Side-chain changes in a minibinder against a Bacteroidales AMP nucleosidase

The site considered here, on AMP nucleosidase from Bacteroidales, posed a problem of mixed chemistry. Methionine, phenylalanine and leucine side chains lay among charged groups and loops with exposed backbone, so a binder had to cover nonpolar surface without leaving polar atoms unpartnered. All structures and binding outcomes below were computed by structure prediction, and none was measured in an assay.

Target sequence: MTGKKALFFCAAASNIDPKYNQAAREAVRAACLCGYEIVSGGTIKGTMKVVSDTARECGAHVKGVLPRFMDGLEYPALDELVWTETMSARKEEMRAGISLAVALPGGIGTLDELAETCTLIRLHQIDAKMVIFNVGGFYDILEKLFDHYVETGMLDVPTRRKIIFVRTIEEFKAEL

Starting minibinder, 76 residues: GASPAQLEEVLRRLRNLVESFRRKRAERDRLGPDDAEAQRAADNAWEAIVAYLDFVQDDIASPEGQRRVAEILARA

The binder met the target with its first and second helices. Each mutant carried one change and was compared with the baseline, the best design up to that point.

Ala51Ile altered a second-helix residue that rested against the target's Met87. The mutant's predicted affinity sank below the baseline. Isoleucine reached Phe69 as well as Met87, while binder Asp58 gained a hydrogen bond to the target's Asn15 backbone and lost contact with Ala13. Branching close to the backbone may have suited this helical position poorly.

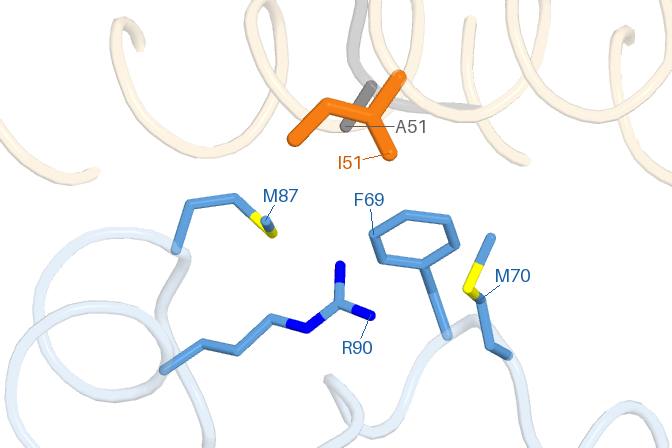
Ala51Ile beside target Phe69, Met70, Met87 and Arg90, with the old side chain gray, the new one orange and target residues blue. Here and below, any dashes link polar atoms that lie close in one sampled model; only those that persist from model to model count as bonds in the text.

Arg13Leu replaced a first-helix arginine that hydrogen bonded to the backbone of target Phe69 and Asp71 and lay against Leu73. Following this change, predicted binding was greatly reduced. Leucine could not be placed with confidence, but its side chain cannot donate hydrogen bonds, which probably left the loop's carbonyls without a partner.

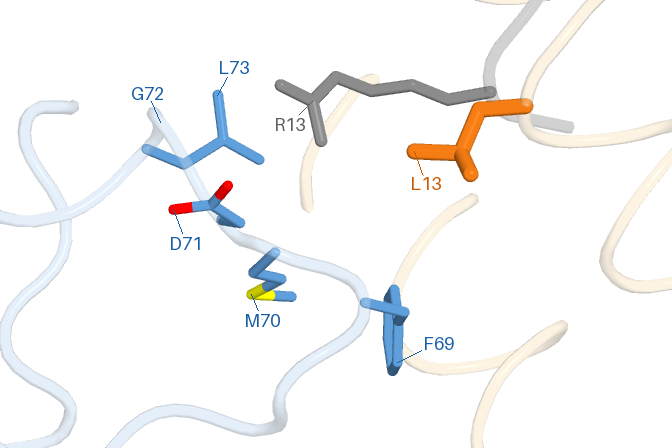
Arg13Leu at the target loop from Phe69 to Leu73.

Arg13Gln put a neutral amide in place of the same loop-binding arginine. This mutant was predicted to bind far less tightly than the baseline. Glutamine kept the bond to the target's Phe69 backbone but reached neither Asp71 nor Leu73, suggesting that a shorter, uncharged donor was insufficient.

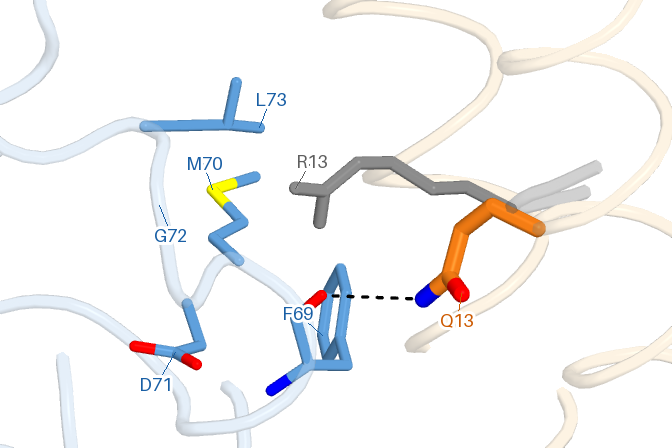
Arg13Gln with target Phe69, Asp71, Leu73 and their loop neighbors.

Asp54Thr changed a second-helix residue that only grazed the target's Gly109. Computed affinity fell below the baseline. Threonine made no lasting contact with the target, and the loss of so marginal a contact did not readily explain the result.

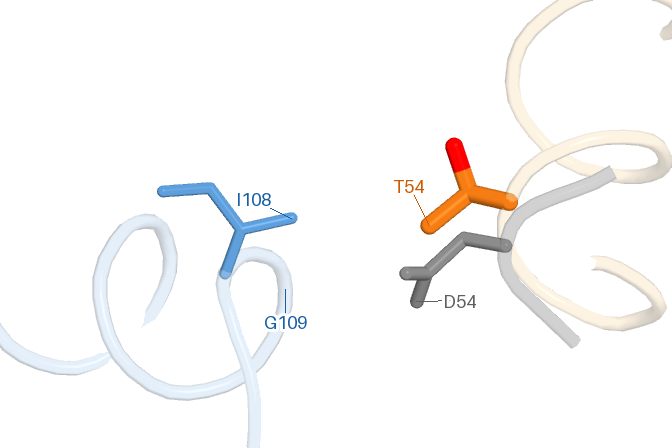
Asp54Thr near target Ile108 and Gly109.

Ala48Glu lengthened a second-helix side chain that touched the target's Phe69. With this change, predicted binding was enhanced, and the mutant became the baseline. Glutamate lay against both Phe69 and Met87. Elsewhere, binder Asn44 gained a hydrogen bond to the Met87 backbone and binder Gln57 met the target's Ala13. Glutamate's methylene groups may have covered nonpolar surface while its carboxylate stayed hydrated.

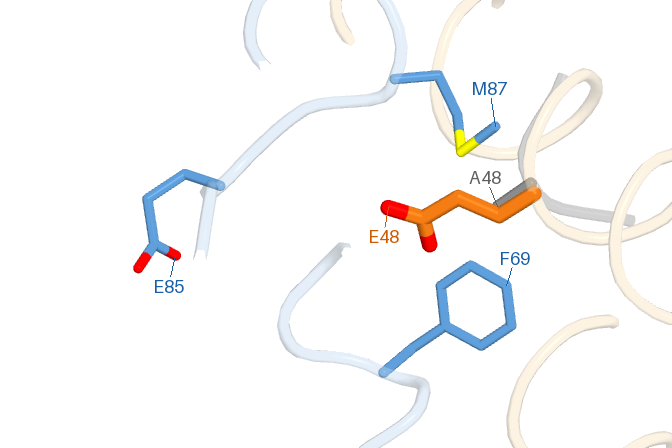
Ala48Glu among target Phe69, Glu85 and Met87.

Asp58Glu extended a second-helix residue that contacted the target's Ala13 and hydrogen bonded to the Ser14 backbone. The mutant was expected to bind about as tightly as the baseline and was not retained. Glutamate preserved these contacts and added a bond to the Asn15 backbone, while binder Gln57 left Ala13. This loop apparently accepted either length of acid.

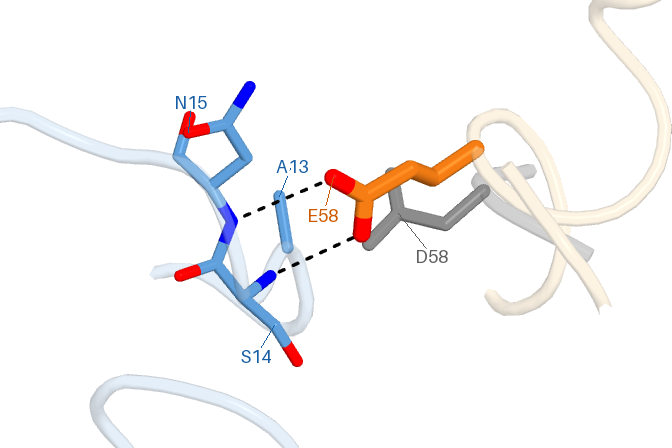
Asp58Glu beside target Ala13, Ser14 and Asn15.

Glu47Gln removed the charge from a second-helix residue lying against the target's Met87. Predicted affinity stayed about level, and the baseline stood. Glutamine kept that contact, and binder Asp58 gained a bond to the target's Asn15 backbone. In this background, side-chain shape seemed to matter more than charge.

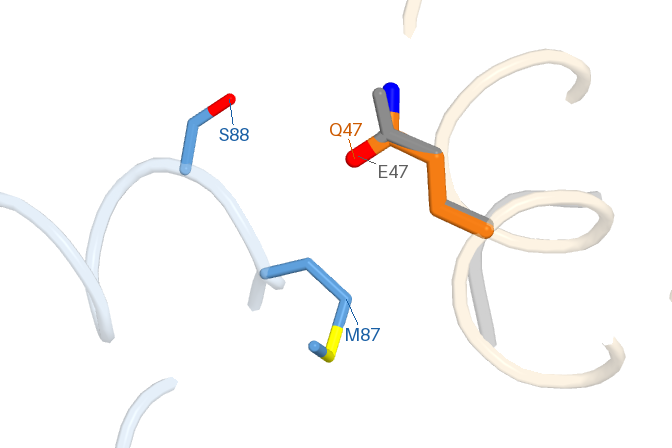
Glu47Gln near target Met87 and Ser88.

Arg13Glu reversed the charge of the residue that engaged the target's Phe69, Asp71 and Leu73. Following the change, modelled binding was sharply reduced. Glutamate found no stable contact, and binder Glu48 lost the target's Met87. A carboxylate cannot donate to backbone carbonyls and may also have been repelled by Asp71.

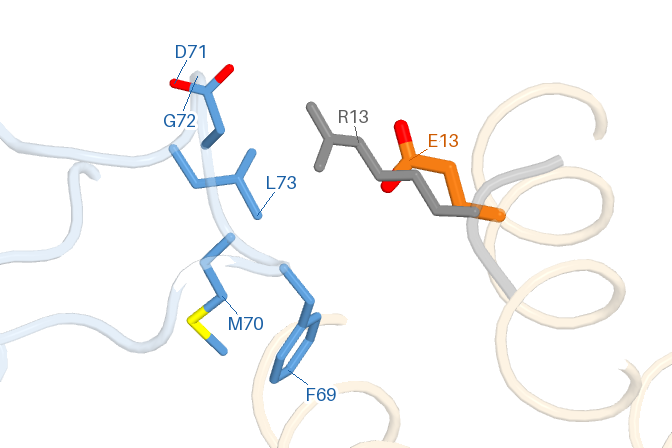
Arg13Glu facing target Phe69 through Leu73, including Asp71.

Leu17Phe introduced a ring where the first helix pressed against the target's Phe69. The mutant was predicted to bind much less tightly than the baseline. Phenylalanine still touched Phe69, so the contacts did not account for the loss, although a broad, rigid ring may have fitted less well than leucine.

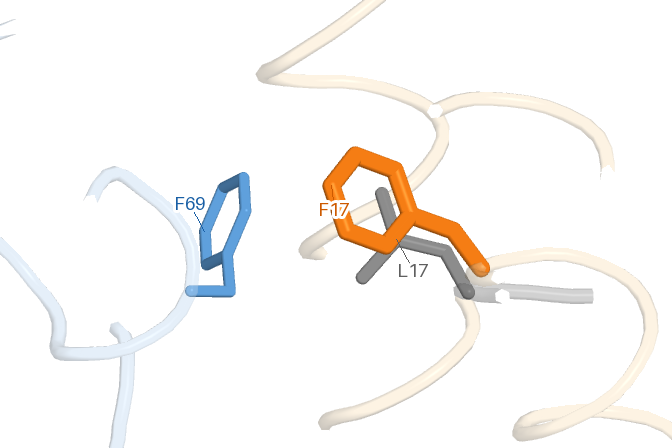
Leu17Phe next to target Phe69.

Asn44Gln added a methylene to a second-helix residue that lay against the target's Thr86 and bonded to the Met87 backbone. Its computed affinity dropped below the baseline. Glutamine kept Thr86 but lost the hydrogen bond. Binder Glu47 and Glu48 also left Met87, and Arg13 lost its bond to the Phe69 backbone. The longer side chain probably misplaced the amide and shifted the binder.

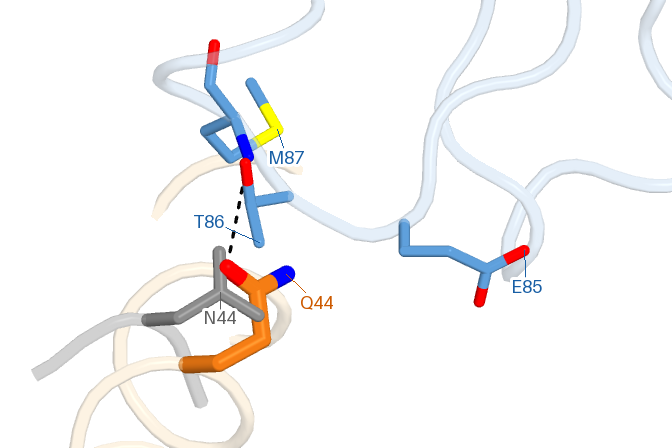
Asn44Gln alongside target Glu85, Thr86 and Met87.

Asn44Tyr placed an aromatic ring at the same position, where asparagine met the target's Thr86 and Met87. Predicted binding was reduced. Tyrosine retained only Thr86, and binder Arg13, Glu47 and Glu48 suffered the same losses as with glutamine. That such different replacements behaved alike suggested that asparagine's short hydrogen bond helped to seat the binder.

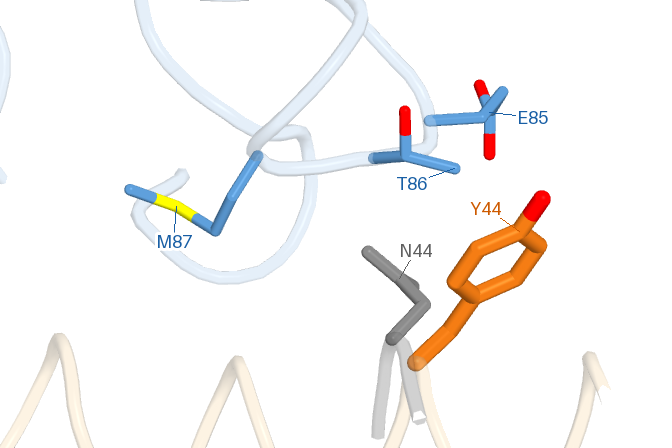
Asn44Tyr alongside target Glu85, Thr86 and Met87.

Arg13Phe set a nonpolar ring where arginine bonded to the target's Phe69 and Asp71 backbone and touched Leu73. This mutant was expected to bind far less tightly than the baseline. The ring lay against Phe69 without hydrogen bonding, and binder Glu48 lost the target's Met87. Aromatic packing appeared to be no substitute for arginine's long, positively charged donor.

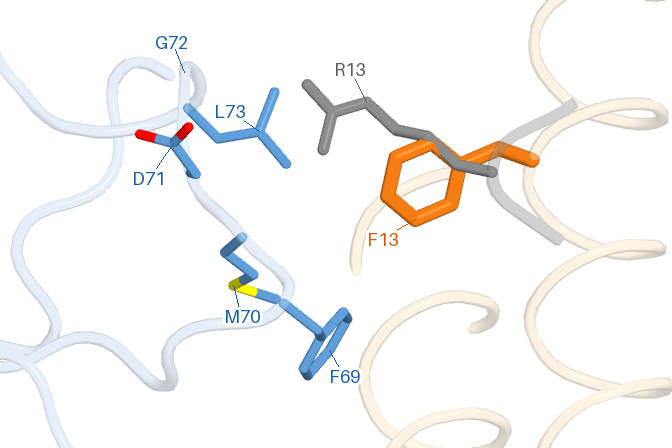
Arg13Phe at the target loop spanning Phe69 to Leu73.

Gln57Ile changed a second-helix residue in contact with the target's Ala13. Predicted affinity remained close to the baseline, which was kept. Isoleucine only brushed Ala13, implying that this contact contributed little.

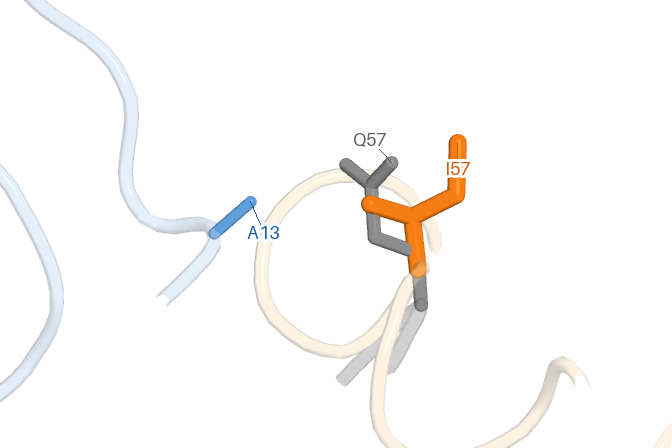
Gln57Ile near target Ala13.

Ala51Tyr put a phenol ring in place of the methyl group resting on the target's Met87. Following this change, predicted binding was enhanced, and the mutant, which retained Glu48, became the baseline. Tyrosine lay against Phe69, Met70, Met87 and Arg90 and hydrogen bonded to Arg90. Binder Glu47 gained a salt bridge with the target's Lys91 and binder Tyr52 reached Met70, while Gln57 left Ala13. Unlike isoleucine, tyrosine seemed able both to fill this largely nonpolar space and to meet the polar group at its edge.

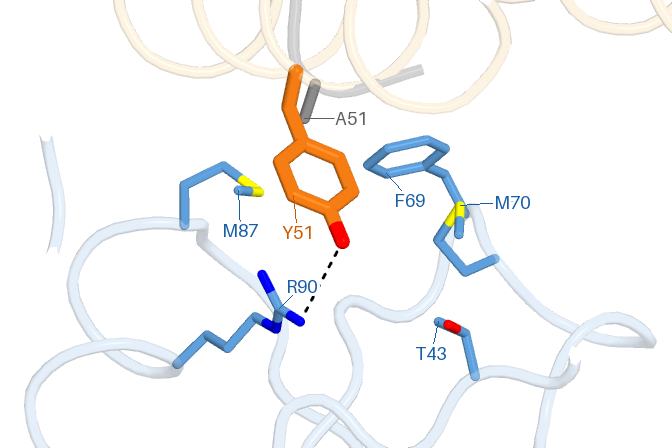
Ala51Tyr among target Thr43, Phe69, Met70, Met87 and Arg90.

Phe55Tyr added a hydroxyl to a second-helix ring that contacted the target's Ala12, Thr43, Lys45, Met70 and Leu73, and whose backbone bonded to Lys45. The mutant was predicted to bind about as tightly as the baseline and was not carried forward. Tyrosine kept all but the Leu73 contact, and binder Tyr52 lost the target's Met70. The hydroxyl appeared to be tolerated but made no new bond.

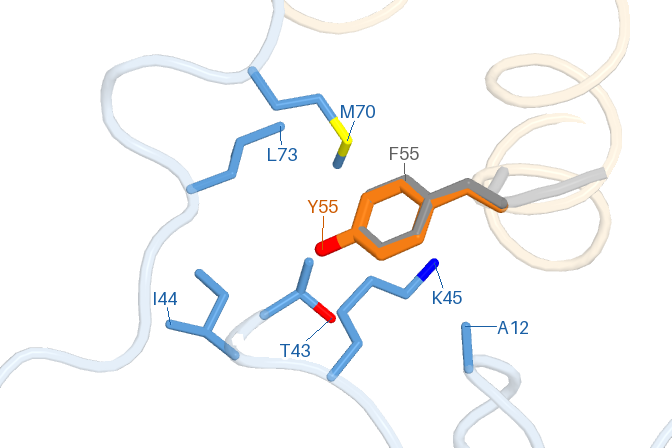
Phe55Tyr with target Ala12, Thr43, Ile44, Lys45, Met70 and Leu73.

Glu48Met exchanged the acid lying against the target's Phe69 and Met87 for an uncharged side chain of similar length. Computed affinity fell below the baseline. Methionine touched the same residues, so the contacts left the difference unexplained. Reach alone seemed insufficient, and glutamate's charge or hydration may have mattered.

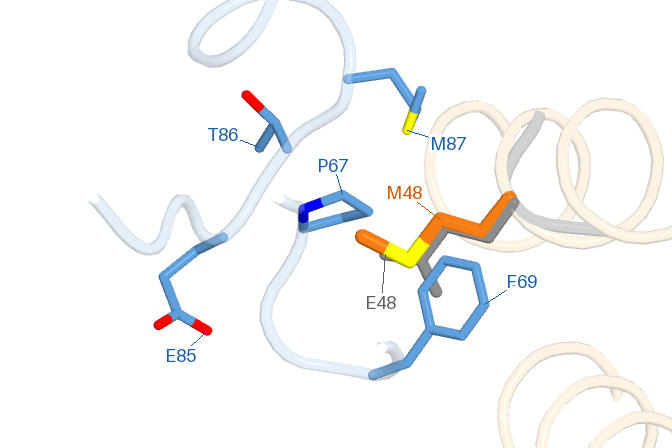
Glu48Met among target Pro67, Phe69, Glu85, Thr86 and Met87.

The best design overall therefore combined Ala48Glu and Ala51Tyr. Its interface was modelled with confidence, and it was predicted to bind far better than the starting design.

Final sequence: GASPAQLEEVLRRLRNLVESFRRKRAERDRLGPDDAEAQRAADNAWEEIVYYLDFVQDDIASPEGQRRVAEILARA

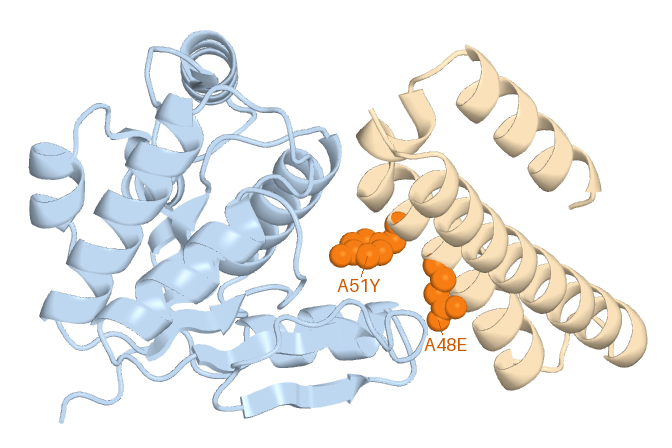
The final complex, with the target pale blue, the binder pale orange and the side chains that differ from the start as orange spheres.

The predictions favored a binder that covered the target's Phe69, Met70 and Met87 while pairing with the polar groups around them. On the first helix, they called for arginine at position 13, donating to the Phe69 and Asp71 backbone, and leucine at 17, against Phe69. On the second, they favored a short amide at 44 for the Met87 backbone, glutamate at 48 across Phe69 and Met87, and tyrosine at 51 reaching to Arg90. Position 55 accepted either phenylalanine or tyrosine, and 58 either acid. Positions 47 and 57 tolerated the changes tried, although Glu47 was varied only before its salt bridge with Lys91 appeared. Tyr52, against Phe69 and Met70, and Asp59, paired with Lys45, were not varied.

The changes most strongly disfavored in the predictions were any tested replacement of Arg13 and a ring at 17, followed by larger residues at 44, methionine in place of Glu48, isoleucine at 51 and threonine at 54. Added nonpolar bulk alone was not favored at this site, where the preferred side chains generally combined close packing with a suitably placed polar end.